# Substitutions in an antibody Fv against a Paracoccus N-acetyltransferase

The target was an N-acetyltransferase from Paracoccus.

Target sequence: MPDYHFRPVDRDDLPMLAEWLRDPLVAEWWPVPDHQLTLVTEDLDRAVMRQFIALHGEKPVGYAQCYPAHHWPAPHFHDLPPDTIAIDVFGAPEGRGHGGAWLRALGDLLLRETSLLVIDPSPDNRRAIRAYEKAGFTGDTVRLDSEGQSVRIMTRLR

Starting Fv, with VH and VL each numbered sequentially: VH: QVQLVQSGAEVKKPGASVKVSCKGSGYNIRYAFLHWVRQAPGQRLEWIGEILPIVGLTKYNQKFKGRVTLTVDISASTAYMELSSLRSEDTAVYYCARMGYKLKTPLDIWGQGTLVTVSS VL: DVVMTQSPLSLPVTPGEPASISCRSSQSVVEILGNAALNWYLQKPGQSPQLLIYGISNRFSGVPDRFSGSGSGTDFTLKISRVEAEDVGVYYCMQRQNNTTTFGQGTKVEIK

Folding the sequences together gives this model.
Amino acid sequence: MPDYHFRPVDRDDLPMLAEWLRDPLVAEWWPVPDHQLTLVTEDLDRAVMRQFIALHGEKPVGYAQCYPAHHWPAPHFHDLPPDTIAIDVFGAPEGRGHGGAWLRALGDLLLRETSLLVIDPSPDNRRAIRAYEKAGFTGDTVRLDSEGQSVRIMTRLR
Amino acid sequence: QVQLVQSGAEVKKPGASVKVSCKGSGYNIRYAFLHWVRQAPGQRLEWIGEILPIVGLTKYNQKFKGRVTLTVDISASTAYMELSSLRSEDTAVYYCARMGYKLKTPLDIWGQGTLVTVSS
Amino acid sequence: DVVMTQSPLSLPVTPGEPASISCRSSQSVVEILGNAALNWYLQKPGQSPQLLIYGISNRFSGVPDRFSGSGSGTDFTLKISRVEAEDVGVYYCMQRQNNTTTFGQGTKVEIK
């Protein structure tokens, strides 16, 4: 039985998320920590963007956000099924090494709602790619996103 | 050492405004909620509102909505509370207090208080 | 709106004896991760409030062992096992729910 569960992000979580975003291992891939916190904060009022705290027992170990992959223009997702859910994540410093396990648990929950999940790390983010493979994501296709950045398209089927 | 140092006492007439400052040192003010609380003579502590400076996110006690504005000058590490349309019942000591973010300890550091007196 | 009710409002004590302060919330206290749900403060004469207990039972740094907090649901208690002269002042419970903060009326502890 997985020891991971999820709750919605609350505005009282923002100082903790600010600390996580300032971790160099997170900031490398979620650049400009203060800007990233602003985006997370703006999304609190956006129903289409679901935001979660991942918990191991009562301990927060990660942040996830998910949204319908086709809600915003996304040329790198053009050929994915219409019900695809896209996911972006970062981990707490205290949750280092748990990313694959809790993302697998989140994926199990989300695949009750949809047939396909997608996550699009930088192809240079080897640590994330390995964690995503442990969470059941596969794929090595690299595409340009809407801002011209290279992303690796990784998917997980029901 | 974490400290919050407030501006000095103020005497105001009814209908005026007051702006109380709160300077933080020993921590990065932008990443923690800062709260404002007041205490009228002989009365309980009363929460006014809060601000998270990095994103400018505020929440106010509805009792004060429309009359209070919280702001922060991040470069000066200084928060401000402005209360307008003052009445005699606004006479109180006004405190700023920090929500502790690493220990999740609410209102763990308090300023020394600023007496605001509203009299004709 | 959450109402926090303390009793007693005035508590004369003899040094060396125990003291107990009750706090009752009009709504069940919910502990949300990242927020301490029920907290206790001491305001000594002429001073700003200082944190004593957070999250129902956790002593803040530097708070003596004689202070303890307990409770659940709507009913909470602060205990002082042996009151000292330096413990005089007004004690407040505080709750944070729905991103808002509410204090009790205060309990004035004084030496009789």
């Amino acid at each position: 039985m997985p020891d991971y569960h999820f709750r919605p992000v609350d505005r009282d979580d923002l100082p903790m998320l600010a600390e996580w975003l300032r971790d160099p291992l997170v900031a490398e891939w979620w650049p400009v920590p203060d800007h990233q916190l602003t985006l997370v904060t703006e999304d609190l009022d956006r129903a289409v963007m679901r935001q979660f705290i991942a918990l191991h027992g009562e301990k927060p170990v990660g942040y996830a956000q998910c949204y319908p992959a086709h809600h915003w223009p996304a040329p790198h997702f053009h050929d994915l099924p219409p019900d695809t859910i896209a996911i972006d994540v970062f981990g707490a410093p205290e949750g280092r090494g748990h990313g694959g396990a809790w993302l697998r648990a989140l994926g199990d929950l989300l695949l009750r709602e949809t047939s396909l999940l997608v996550i699009d790390p930088s192809p240079d983010n080897r640590r994330a790619i390995r964690a995503y493979e442990k969470a059941g994501f596969t794929g090595d296709t690299v595409r340009l996103d809407s801002e011209g950045q290279s992303v690796r398209i990784m998917t997980r089927l029901r | 050492q974490v400290q919050l140092v407030q501006s000095g006492a103020e005497v105001k007439k009814p209908g005026a405004s007051v702006k109380v400052s709160c300077k933080g040192s020993g921590y990065n003010i932008r990443y923690a909620f800062l709260h404002w609380v007041r205490q009228a003579p002989g009365q309980r502590l009363e929460w006014i509102g809060e601000i998270l400076p990095i994103v400018g996110l505020t929440k106010y006690n509805q009792k004060f909505k429309g009359r209070v504005t919280l702001t922060v000058d991040i470069s000066a590490s200084t928060a401000y509370m402005e209360l307008s349309s003052l009445r005699s019942e606004d006479t109180a000591v006004y405190y700023c207090a920090r929500m502790g973010y690493k220990l999740k300890t609410p209102l763990d550091i308090w300023g020394q208080g600023t007496l605001v007196t509203v009299s004709s | 709106d959450v109402v926090m009710t303390q009793s007693p409002l005035s508590l004369p004590v003899t040094p060396g004896e125990p003291a107990s302060i009750s706090c009752r919330s009009s709504q069940s206290v919910v502990e949300i991760l990242g927020n301490a749900a029920l907290n206790w403060y001491l305001q000594k004469p002429g001073q700003s409030p200082q944190l004593l207990i957070y999250g129902i039972s956790n002593r803040f740094s530097g708070v003596p062992d004689r202070f303890s907090g307990s409770g659940s649901g709507t009913d909470f208690t602060l205990k002082i096992s042996r009151v000292e002269a330096e413990d005089v002042g007004v004690y407040y419970c505080m709750q944070r729910q729905n991103n808002t903060t509410t204090f009790g009326q205060g309990t004035k502890v004084e030496i009789k």

All structures and binding effects described here were predicted, not measured, and may be mistaken.

1. The first design carried VH I54Y + T58D, both in CDR-H2. VH I54 had rested against target D34 and L37, and VH T58 had made a backbone hydrogen bond to target R11. Predicted affinity decreased sharply, so the starting Fv remained the parent sequence. No reliable binding orientation emerged. Tyrosine may have been too bulky for the isoleucine site, or aspartate may have disturbed the loop near target R11, but the two effects could not be separated.

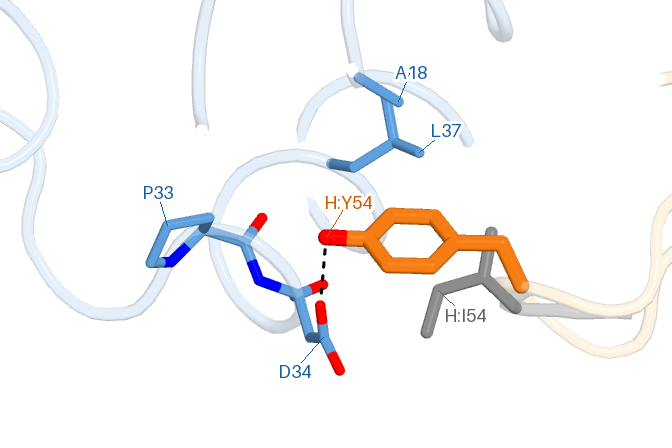
VH I54Y beside target A18, P33, D34 and L37, with the old side chain in gray, the new one in orange and target residues in blue. In every panel, a dashed line is a polar contact in that particular model; the text goes by what most predictions agree on, which may be fewer bonds.

2. VL F60A removed an aromatic ring from a CDR-L2 position that had no persistent contact with the target. The substitution was computed to be favorable and entered the parent sequence. Alanine made no lasting contact either, and the backbone hydrogen bond between VL L33 and target R7 disappeared. The contacts therefore did not explain the gain.

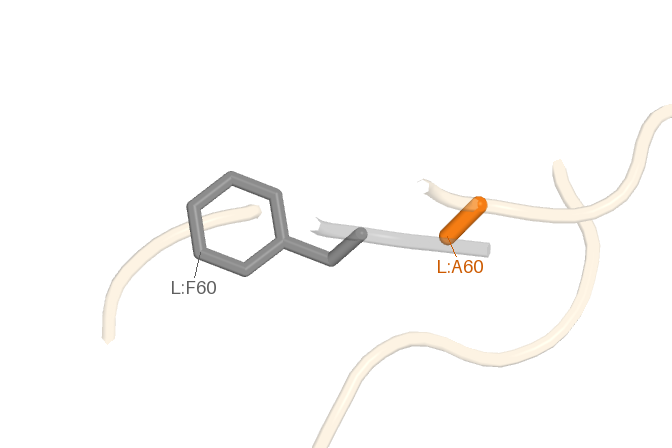
VL F60A, with no target residue near enough to be shown.

3. VH Y31K + VL L33P altered the first CDR of each chain. VH Y31 had lain against target R22 and D34, hydrogen bonding to the latter, while VL L33 had touched target H5 and L55. The design came out far behind the parent sequence in the prediction and was dropped. Its position on the target was uncertain. Lysine might have been repelled by target R22, and proline might have distorted CDR-L1; either could account for the loss.

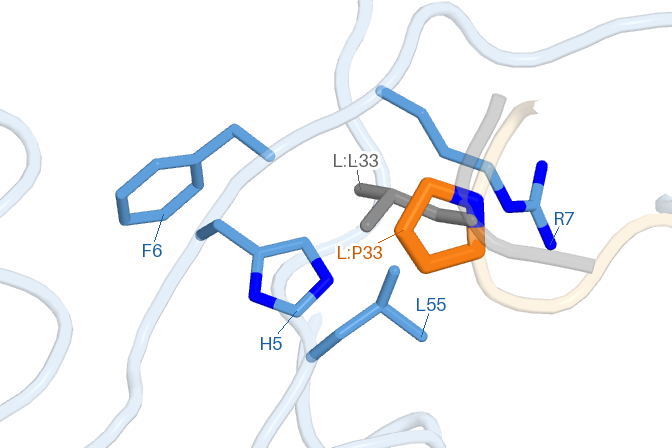
VL L33P with target H5, F6, R7 and L55.

4. VH F33S replaced a CDR-H1 phenylalanine that had contacted target R11 and P15. Predicted affinity was much lower, and phenylalanine was retained. The serine variant could not be placed on the target with confidence. Aromatic rings pack well against proline and arginine, and a small polar side chain probably could not supply the same surface.

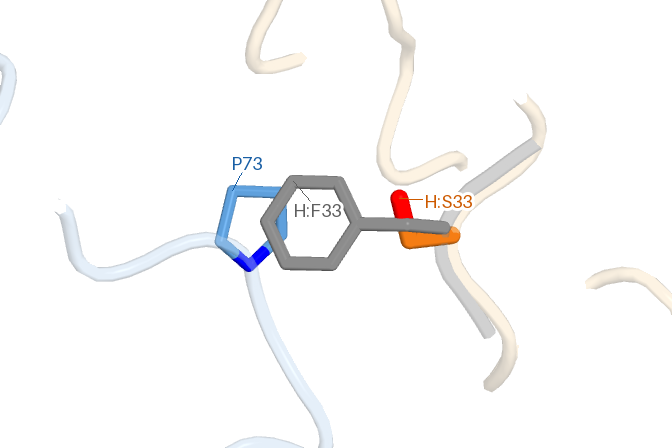
VH F33S with target P73, the parent Fv superimposed on the new pose.

5. VH A32E put an acidic side chain in CDR-H1, where alanine had made no consistent target contact. Predicted affinity increased, and the substitution joined VL F60A in the parent sequence. The glutamate found no steady partner on the target. An indirect effect on the neighboring VH Y31 and F33 was conceivable, but no direct contact accounted for the result.

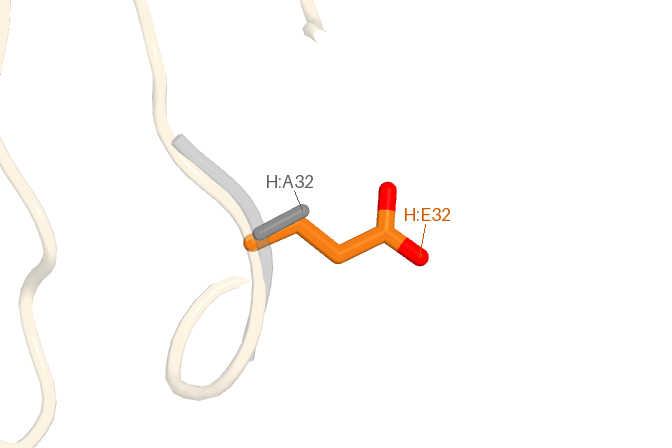
VH A32E, with no target residue within drawing distance.

6. VH L52M + T58E changed a CDR-H2 leucine that had packed against target L14 and P15, along with the threonine that had formed the backbone hydrogen bond to target R11. The pair was predicted to be deleterious and was not kept. Methionine preserved both leucine contacts, whereas glutamate only grazed target R11. The missing hydrogen bond was a plausible cause, although the greater flexibility of methionine could also have contributed. Placing an acid near the arginine had not been enough to create a salt bridge.

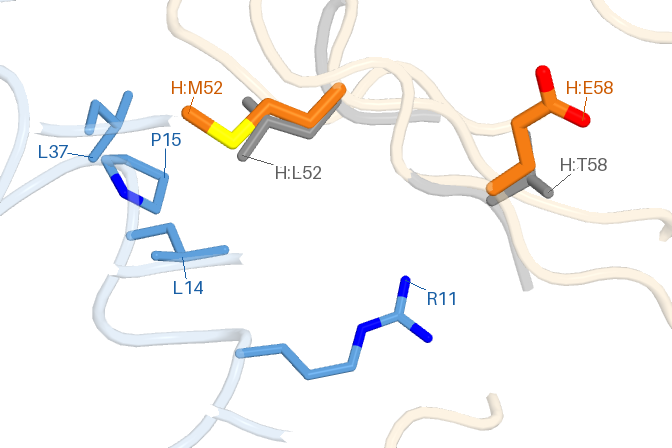
VH L52M + T58E with target R11, L14, P15 and L37.

7. VH L52V + L57W shrank one CDR-H2 leucine and enlarged another. VH L52 had contacted target L14 and P15, and VH L57 had contacted target R11 and T41. The combination was computed to be strongly unfavorable, leaving the parent sequence unchanged. Without a dependable model of the complex, new contacts could not be assigned. Valine may have been too short, tryptophan too large, or both.

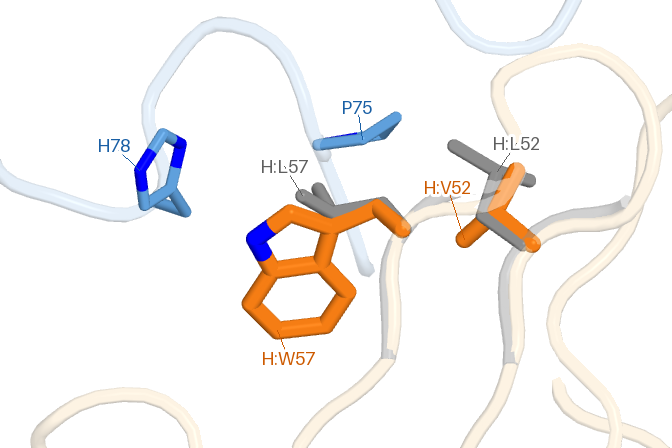
VH L52V + L57W with target P75 and H78, the parent Fv overlaid on the new pose.

8. VH Y31F removed only the hydroxyl from a tyrosine that now touched target A18, R22 and D34 and hydrogen bonded to D34. Predicted affinity was lower, so tyrosine stayed. Phenylalanine kept only the contact with target R22, and nearby VH F33 lost its packing against target R11. The hydroxyl probably served both to engage the carboxylate and to hold this part of CDR-H1 in position.

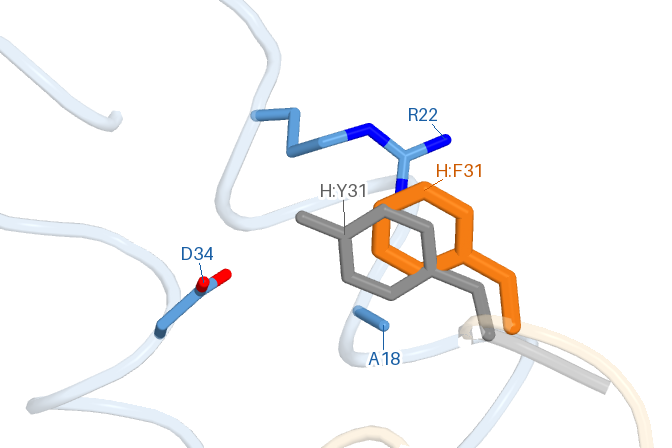
VH Y31F with target A18, R22 and D34.

9. VH Y101M replaced a CDR-H3 tyrosine that had covered target P15 and M16 and formed a hydrogen bond with target E19. This design came out behind in the prediction and was set aside. Methionine merely brushed target P15. A flexible nonpolar chain apparently could not replace a ring that both lay on the helix and presented a hydroxyl to its glutamate.

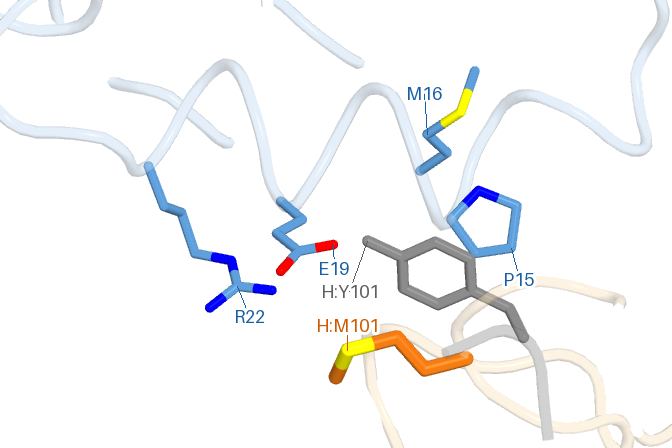
VH Y101M with target P15, M16, E19 and R22.

10. VH L52D introduced a carboxylate where the CDR-H2 leucine had met target L14 and P15. A large decrease in predicted affinity followed, and leucine was kept. No trustworthy binding mode was found. The likely reason was the cost of stripping water from a charge and setting it against nonpolar side chains that offered no compensation.

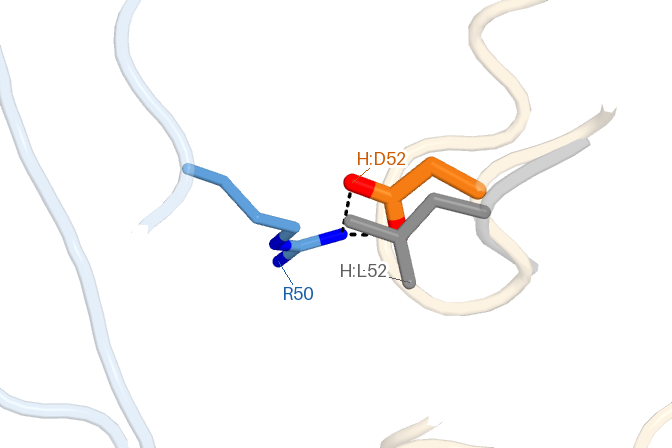
VH L52D with target R50, the parent Fv superimposed on the new pose.

11. VL L33R placed a positive charge in CDR-L1, at a leucine that by now lay against target D13 and M16. The substitution was predicted to be highly deleterious and was discarded. The modelled complex was too uncertain to show whether arginine could pair with target D13. This position may have needed a compact hydrophobic side chain, although the shifting partners of the leucine made that explanation tentative.

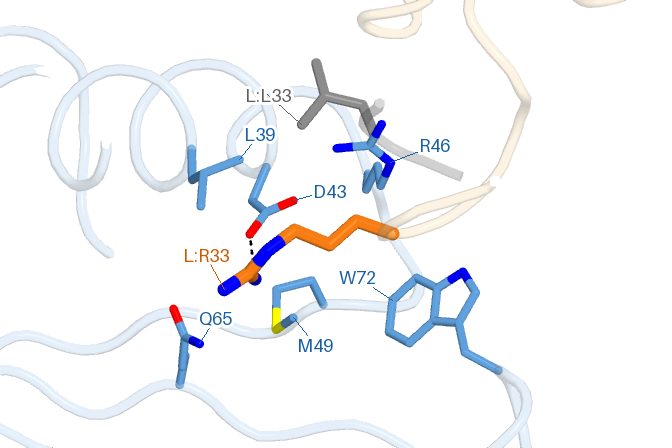
VL L33R with target L39, D43, R46, M49, Q65 and W72, the parent Fv overlaid on the new pose.

12. VH Y31F + Y101A changed two tyrosines together. VH Y31 had touched target A18, R22 and D34, and VH Y101 target P15 and M16; they had hydrogen bonded to target D34 and E19, respectively. Predicted affinity was far lower than that of the parent sequence, which was retained. Phenylalanine still contacted target R22 and alanine target P15, but both hydrogen bonds were gone. Because VH Y31F alone had cost less, truncating VH Y101 probably added to the penalty.

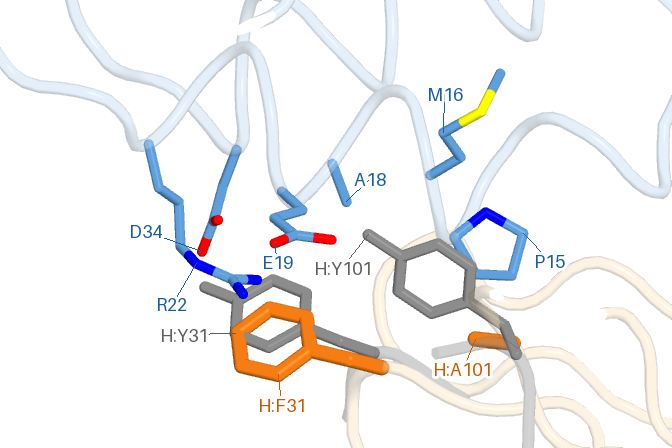
VH Y31F + Y101A with target P15, M16, A18, E19, R22 and D34.

13. VH G100N + T105F enlarged two CDR-H3 residues, neither of which had been in sustained contact with the target. The design came out ahead in the prediction and became the parent sequence. VH F105 packed against target D12, while VH N100 made no regular contact. The added packing offered a possible explanation, but asparagine might also have helped by restricting the loop, and neither substitution was examined alone.

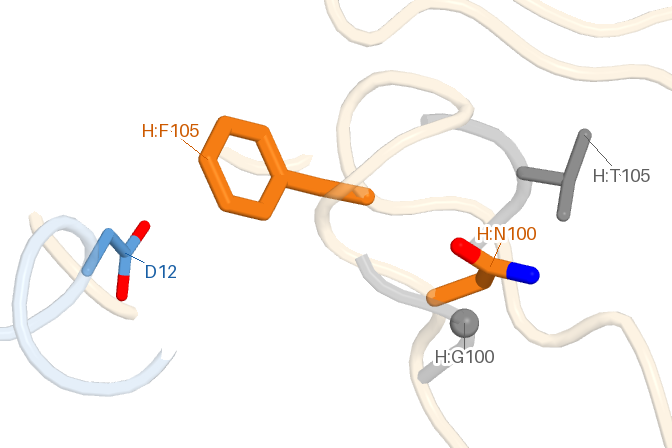
VH G100N + T105F with target D12, the previous parent Fv superimposed on the new pose.

14. VH K59I + VL R96G removed two positive charges. VH K59, in CDR-H2, had made only glancing contact with target R11, whereas VL R96, in CDR-L3, had formed a salt bridge with target D12. The pair was computed to be very unfavorable and was not adopted. Isoleucine packed against target R11, but glycine scarcely reached target D12. Also lost were the VH L57 contact with target T41, the VH T58 backbone hydrogen bond to target R11 and the VL N99 hydrogen bond to target D10. Removing the salt bridge may have loosened this whole region, though a contribution from isoleucine could not be excluded.

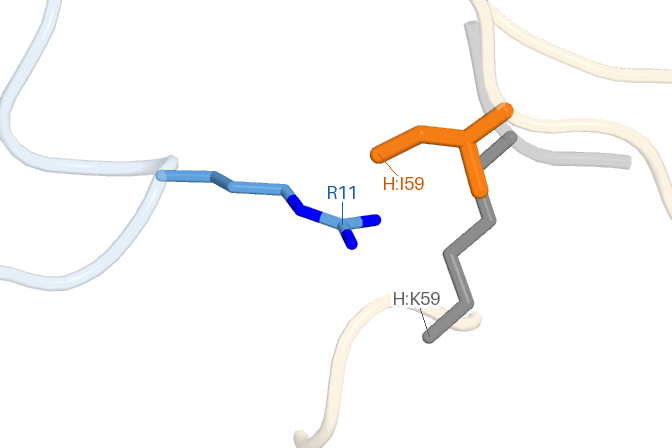
VH K59I with target R11.

The best design overall combined VH A32E + G100N + T105F with VL F60A. Its predicted affinity was much higher than that of the starting Fv, and its interface was modelled with confidence.

Final sequence: VH: QVQLVQSGAEVKKPGASVKVSCKGSGYNIRYEFLHWVRQAPGQRLEWIGEILPIVGLTKYNQKFKGRVTLTVDISASTAYMELSSLRSEDTAVYYCARMNYKLKFPLDIWGQGTLVTVSS VL: DVVMTQSPLSLPVTPGEPASISCRSSQSVVEILGNAALNWYLQKPGQSPQLLIYGISNRASGVPDRFSGSGSGTDFTLKISRVEAEDVGVYYCMQRQNNTTTFGQGTKVEIK

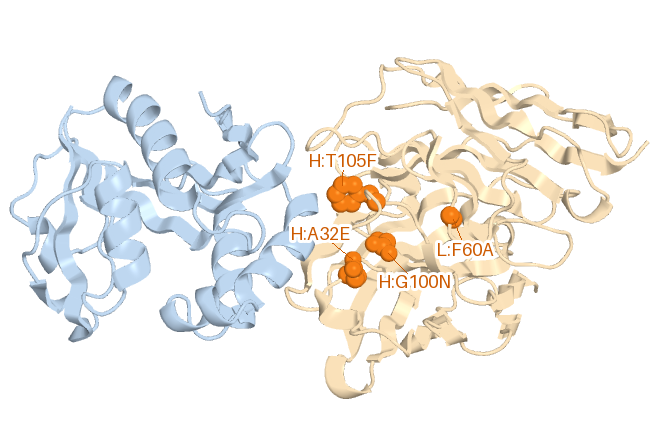
The final complex, with the target in pale blue, the Fv in pale orange and side chains that differ from the starting sequence as orange spheres.

Taken together, the predictions favored a hydrophobic core over the target helices, bordered by specific polar contacts. The core called for an aromatic ring at VH 33, against target R11 and P15, and leucine at VH 52, against target L14. Aliphatic VH I54, V55 and L57 extended it over target D34, L37, T38 and T41. Tyrosine was preferred at VH 31 and 101, where it combined packing with hydrogen bonds to target D34 and E19.

At the border, the best model paired VL R96 with target D12, VH E50 with target R11 and VH K102 with target E19, while VL N99 hydrogen bonded to target D10 and D12. Of these Fv residues, only VL R96 was varied, and never alone. The predictions disfavored charge at VH 52 or VL 33, loss of the interface rings or their hydroxyls, and paired substitutions that put an acid at VH 58 or removed VL R96. They favored keeping the established contacts and varying positions that had not yet engaged the target.